# Mutating a minibinder against D,D-heptose 1,7-bisphosphate phosphatase

The target is D,D-heptose 1,7-bisphosphate phosphatase, a bacterial enzyme of heptose biosynthesis.

Target sequence: MKQKAIFLDRDGTLNIDHGYVHQIDDFEFIEGVIPTLRKLKQMGYLLVLVTNQSGIARGYFTEDQFLQLTEWFDWSLAEQGIDFDGLYYCPHHPDGIGEYKEDCDCRKPKAGMFIQAINDLNIDPTKSIMVGDKLEDLLAAENAGVKTKILVKTGKPVTDEGIKKADFVLDSLVDLPKML

The starting design is a 64-residue minibinder: MLTFKEKARLFEEEHPEEFEKAMEELRATGPKDGSPLPQEIRRLQGELFLEFLKMLNAFEEARR

The target's site is mostly helical. It includes the aromatic W72 and W75, the aliphatic I24, the polar Q68 and Q80, and acidic residues such as D25, E28, D64, E71, D74 and E79. The binder meets it with three helices and the loop between helices 2 and 3.

All structures and binding effects described here come from prediction, not measurement. Each mutant is made from, and compared with, the best design so far, called the reference. Mutations always refer to binder residues.

## M23A/L53R

For binding to the target, M23A/L53R is predicted to be highly beneficial. In helix 3, L53 only rests against the target's Q68, whereas R53 keeps that contact and adds salt bridges to D64 and E71. In helix 2, M23 grazes the target's W75, and A23 has no lasting contact. The binder's P31 also gains contacts with the target's F29 and W72, and K5 with D74.

A long cation between two carboxylates is a plausible source of the gain, although the mutations are not tested separately. Both are carried forward in the new reference.

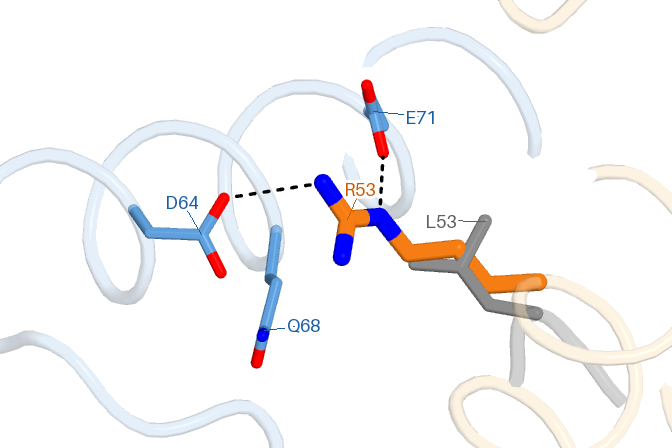
L53R beside the target's D64, Q68 and E71, with the old side chain in gray, the new one in orange and target residues in blue. The close-ups each come from a single predicted structure, whose polar contacts are dashed; some don't hold up in repeat predictions, and the text doesn't count them.

## S35D

With S35D present, the binder's predicted hold on the target stays about the same. Neither serine nor aspartate at this loop position keeps contact with the target, so the added charge probably has little to act on. The reference keeps S35.

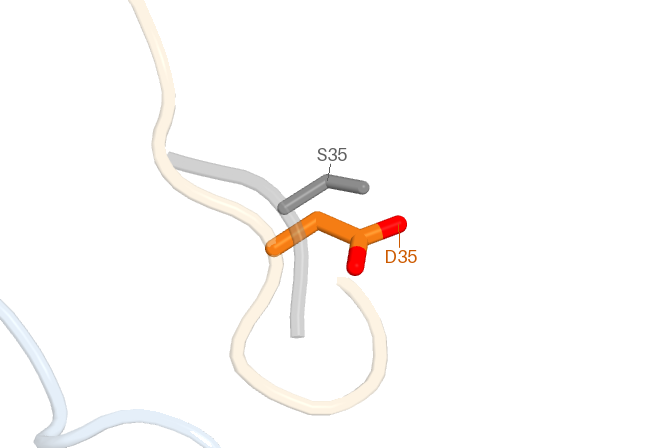
S35D, with no target residue near enough to draw.

## F52Y

The F52Y mutant is expected to bind more weakly than the reference. F52, in helix 3, lies against the target's W75, but tyrosine only brushes it. The binder's Q45 and L50 also lose their contacts with W72 and Q68. The added hydroxyl may fit poorly here and shift the helix. F52 stays.

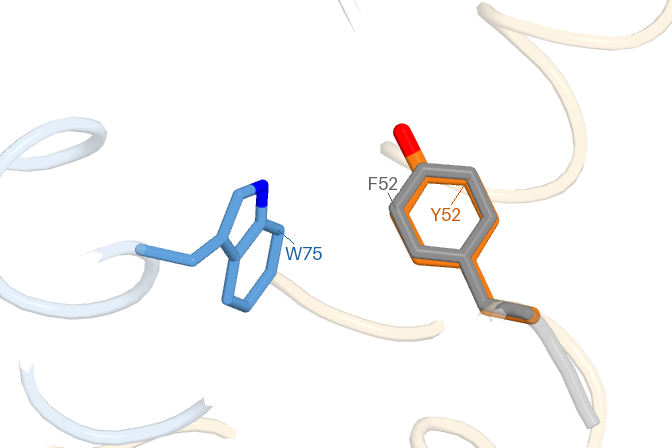
F52Y beside the target's W75.

## L50Q

The computed effect of L50Q on binding is neutral. Leucine at this helix 3 position leans on the target's Q68, and glutamine makes only a glancing contact, which suggests that this packing contributes little. L50 is retained.

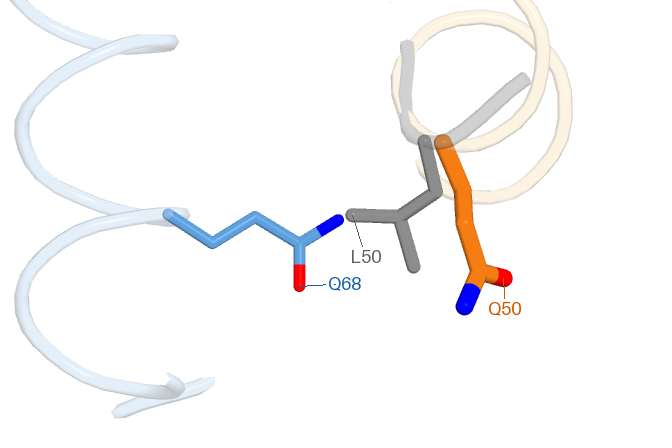
L50Q beside the target's Q68.

## D33E

For binding to the target, D33E is predicted to be inconsequential. Both acids at this loop position touch the target's P35 and form a salt bridge with R38, and the longer glutamate also reaches I34. The preserved charge pair probably explains why either length serves. The reference keeps D33.

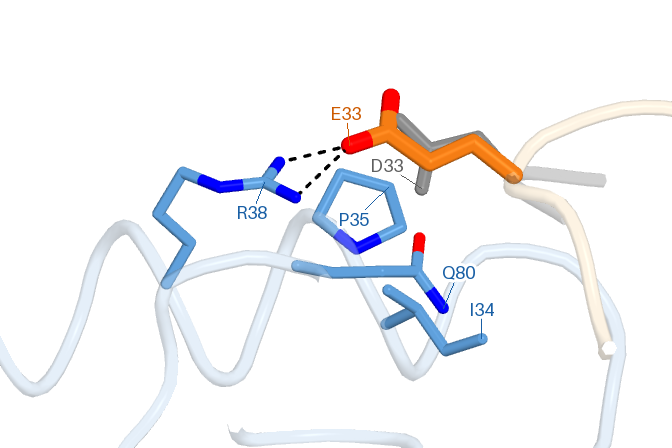
D33E with the target's I34, P35, R38 and Q80.

## R42E

With R42E in place, the modelled hold on the target loosens. From helix 3, R42 lies along the target's D25 and E28, forming a hydrogen bond to the D25 backbone and a salt bridge with E28. Glutamate keeps only a faint contact with D25, and the binder's Q45 loses its contact with W72. The likely cost is the lost polar bonding, perhaps compounded by placing an acid among acids. R42 stays.

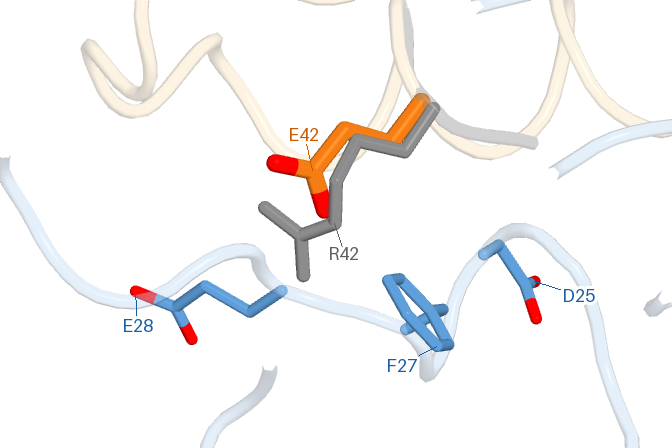
R42E with the target's D25, F27 and E28.

## K5E/R53H

The K5E/R53H mutant is expected to bind far more weakly than the reference. K5, in helix 1, forms salt bridges with the target's D74 and D83, while E5 has no stable contact. In helix 3, the shorter, mostly neutral H53 offers a hydrogen bond to the target's E71 in place of arginine's salt bridges to D64 and E71. Positions 53 and 50 also lose contact with Q68.

Both mutations remove positive charge facing an acidic surface, but their shares of the loss cannot be separated. Neither is kept.

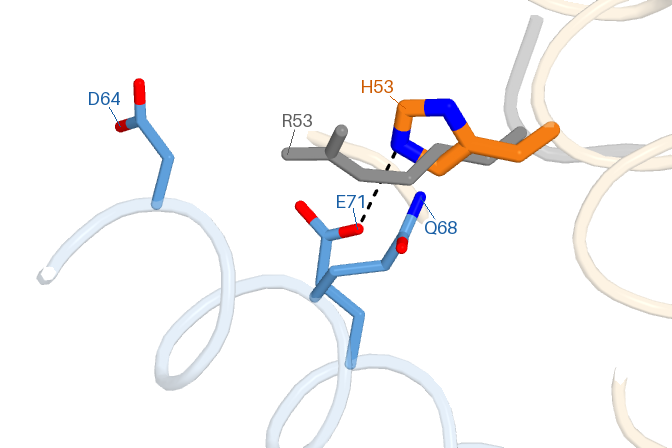
R53H with the target's D64, Q68 and E71.

## K54E

The predicted effect of K54E on binding is negligible. Although it follows R53 in helix 3, position 54 does not engage the target as either lysine or glutamate. Charge seems to matter mainly where a side chain reaches a partner. The reference is unchanged.

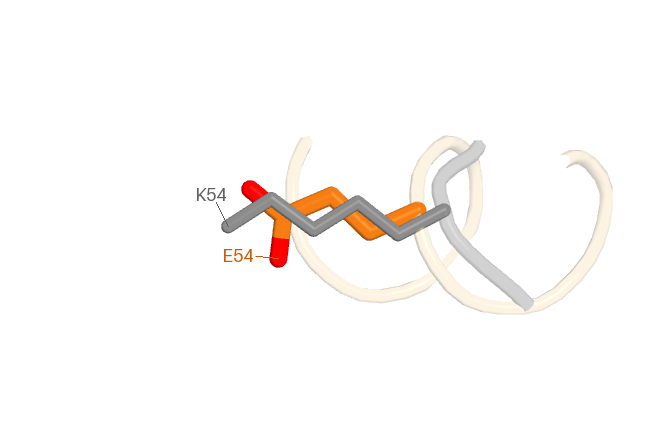
K54E, with no target residue within drawing range.

## Q45Y

For target binding, Q45Y is computed to be very harmful. In the reference, Q45 of helix 3 sits against the target's W72. Tyrosine keeps that contact, adds a hydrogen bond to W72 and reaches I24, while the binder's P31 loses contact with S76.

These contacts alone do not explain so large a loss. One possibility is that the bulky ring crowds the space around W72 and displaces the loop. The mutation is dropped.

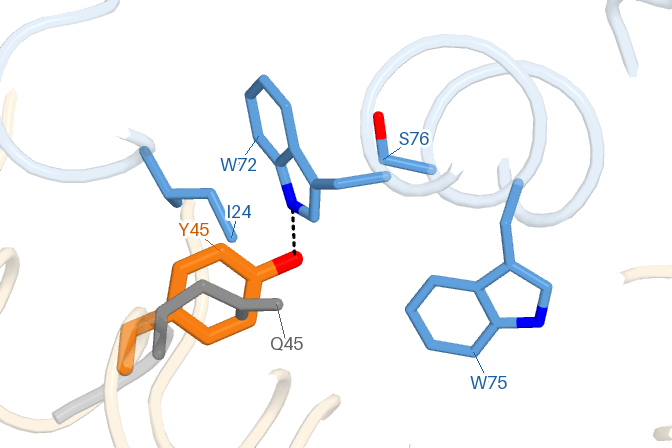
Q45Y among the target's I24, W72, W75 and S76.

## A8I/F52V

When A8I/F52V is present, the binder's grip is predicted to loosen. Position 8, in helix 1, touches the target's W75 as either alanine or isoleucine. In helix 3, the short V52 loses the contact that phenylalanine makes with the same tryptophan. New contacts from the binder's R27 to W75 and K32 to Q80 do not make up the difference.

Losing the aromatic ring is a plausible cause, consistent with F52Y, though A8I may also contribute. Neither mutation is kept.

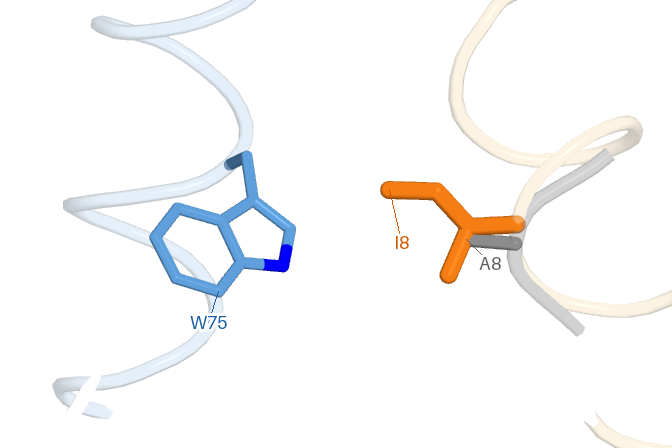
A8I beside the target's W75.

## P31K

Binding of the P31K mutant is expected to fall far below that of the reference. The loop residue P31 nestles against the target's F29, W72 and S76, and its backbone forms a hydrogen bond with Q80. Lysine merely skims Q80, and the binder's D33 loses both its P35 contact and its salt bridge with R38. Proline's compact, rigid ring probably fills this spot and shapes the loop around it. P31 stays.

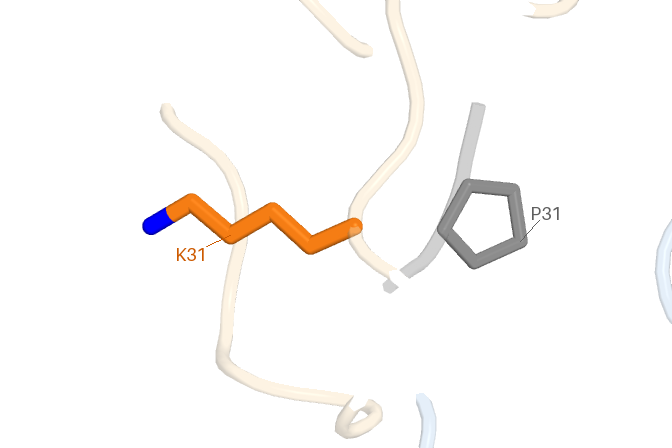
P31K, with the old binder laid onto the new pose and no target residue near enough to draw.

## K5R/F49E

The modelled effect of K5R/F49E on binding is strongly unfavorable. In the reference, K5 pairs with the target's D74 and D83, and F49 of helix 3 sits among I24, E71, W72 and W75. The mutant cannot be placed reliably on the target, so its contacts are unknown.

K5R preserves charge, whereas F49E puts a carboxylate into a largely hydrophobic site beside the target's E71. F49E is therefore the likelier cause, though it is not isolated. Both are discarded.

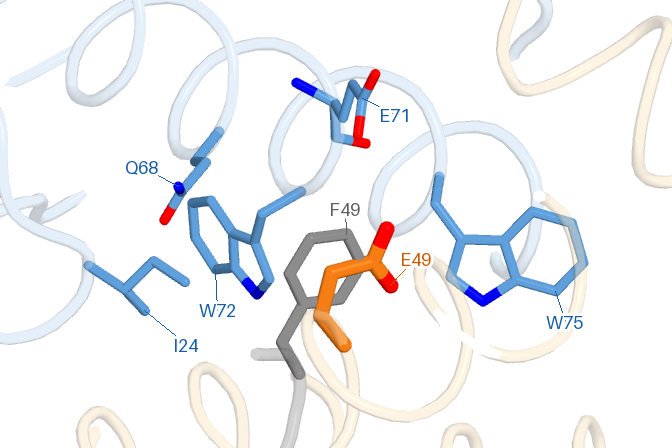
F49E with the target's I24, Q68, E71, W72 and W75.

## L50K

For binding, L50K is predicted to make little difference. Lysine has only marginal contact with the target's Q68, where leucine rests against it, and the binder's F49 picks up a Q68 contact. Together with L50Q, this suggests that position 50 tolerates long polar side chains. The reference keeps L50.

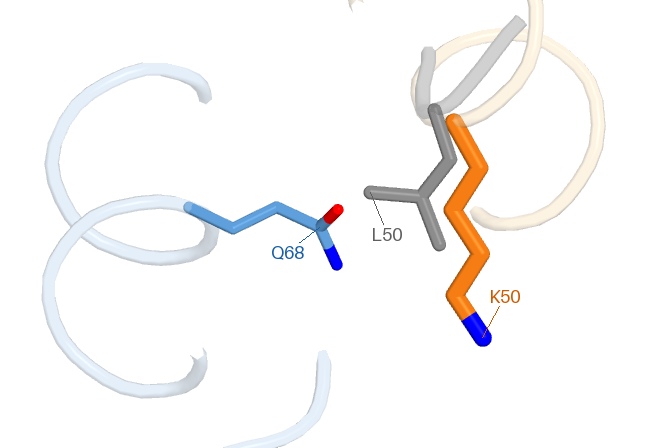
L50K beside the target's Q68.

## R42L

With R42L, the computed hold on the target weakens. Leucine still lies against the target's D25 but cannot form arginine's backbone hydrogen bond or its salt bridge with E28. A new hydrogen bond from the binder's Q39 to the D25 backbone does not compensate. Since neutral leucine and acidic glutamate both fall short, the loss of arginine's polar bonds is the simplest shared explanation. R42 stays.

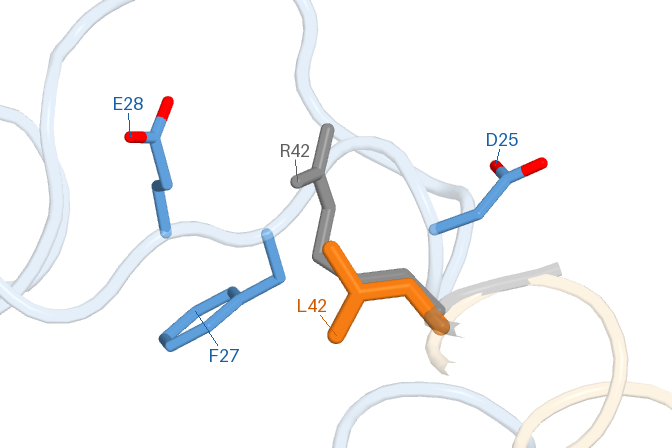
R42L with the target's D25, F27 and E28.

## K32D

The K32D mutant is expected to bind much less well than the reference. K32, in the loop, only grazes the target's I34 and Q80, and aspartate does the same while also brushing R38. The larger changes are next door, where the binder's P31 loses W72 and S76, and D33 loses P35. An acid here may alter the loop's shape or charge balance enough to unseat its neighbors. K32 is retained.

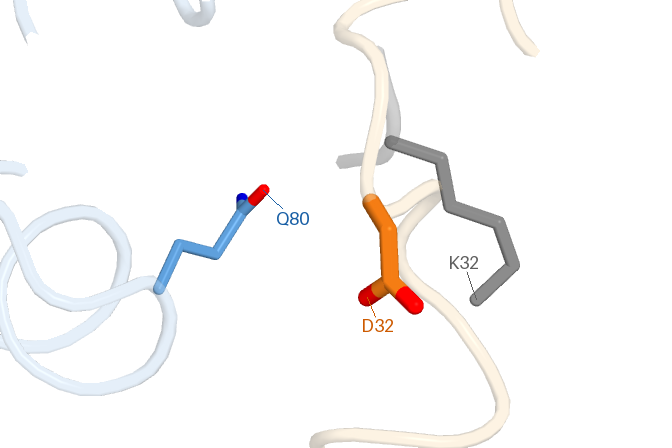
K32D beside the target's Q80.

## F49P

The predicted effect of F49P on binding is severely unfavorable. Phenylalanine contacts the target's I24, E71, W72 and W75, while the proline mutant has no dependable bound arrangement. Proline removes the aromatic ring and a backbone hydrogen-bond donor in helix 3, so lost packing and a distorted helix could both contribute. F49 stays.

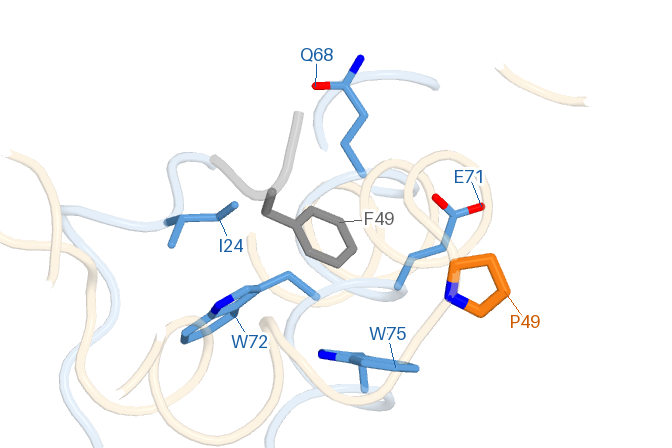
F49P laid onto the earlier design's pose, with the target's I24, Q68, E71, W72 and W75.

## Q45N

For binding to the target, Q45N is predicted to be beneficial. Where glutamine in the reference simply touches the target's W72, the shorter asparagine forms a hydrogen bond with it, and the binder's L50 regains a contact with I24. Tyrosine also bonds to W72, so the advantage probably lies in making that bond with little bulk. Q45N is carried forward.

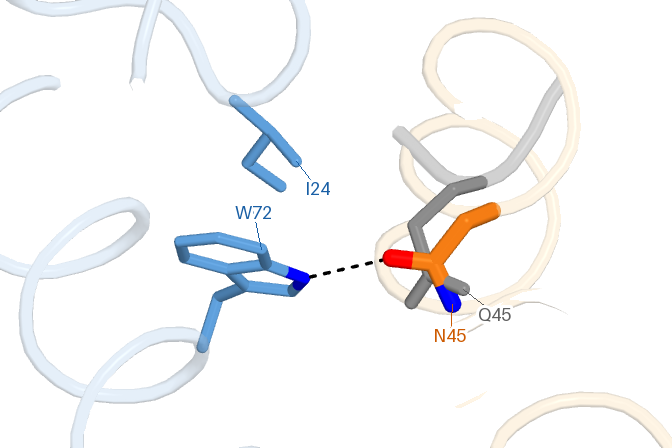
Q45N with the target's I24 and W72.

## The resulting design

The best design is M23A/Q45N/L53R. It is predicted to bind far better than the start, and its interface is modelled with confidence.

Final sequence: MLTFKEKARLFEEEHPEEFEKAAEELRATGPKDGSPLPQEIRRLNGELFLEFRKMLNAFEEARR

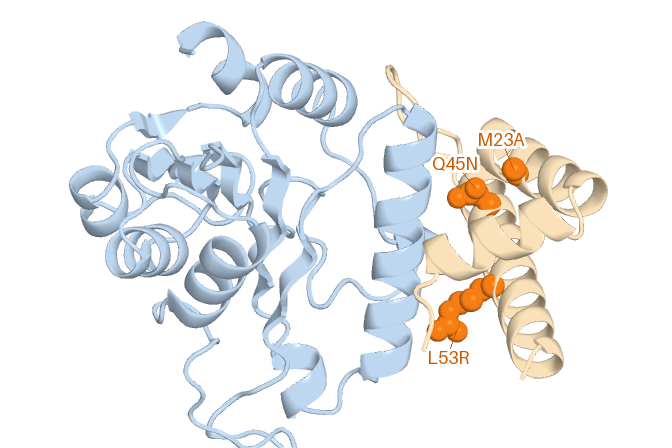
The whole final complex, with the target pale blue, the binder pale orange and the side chains that differ from the start as orange spheres.

## What this target wants from a binder

The predictions favor close nonpolar packing around the target's W72 and W75, supplied by phenylalanine at binder positions 49 and 52 and proline at 31. The binder's F4, A8 and F19 also contact W75, though none is tested alone. At position 45, a small amide that can hydrogen bond to W72 is preferred.

Around this core, the predictions favor cations that reach the target's acids. Arginine at 42 pairs with E28. Arginine at 53 pairs with D64 and E71, and lysine at 5 with D74, although the evidence for these two comes from double mutants. Either acid at position 33 can pair with the target's R38, and positions 35, 50 and 54 tolerate the substitutions tried.

The predictions argue against a bulky ring at 45, proline and probably an acid at 49, tyrosine and probably a short side chain at 52, and glutamate or leucine at 42. They also disfavor lysine at 31 and aspartate at 32, both of which cost the loop contacts beyond the mutated residue.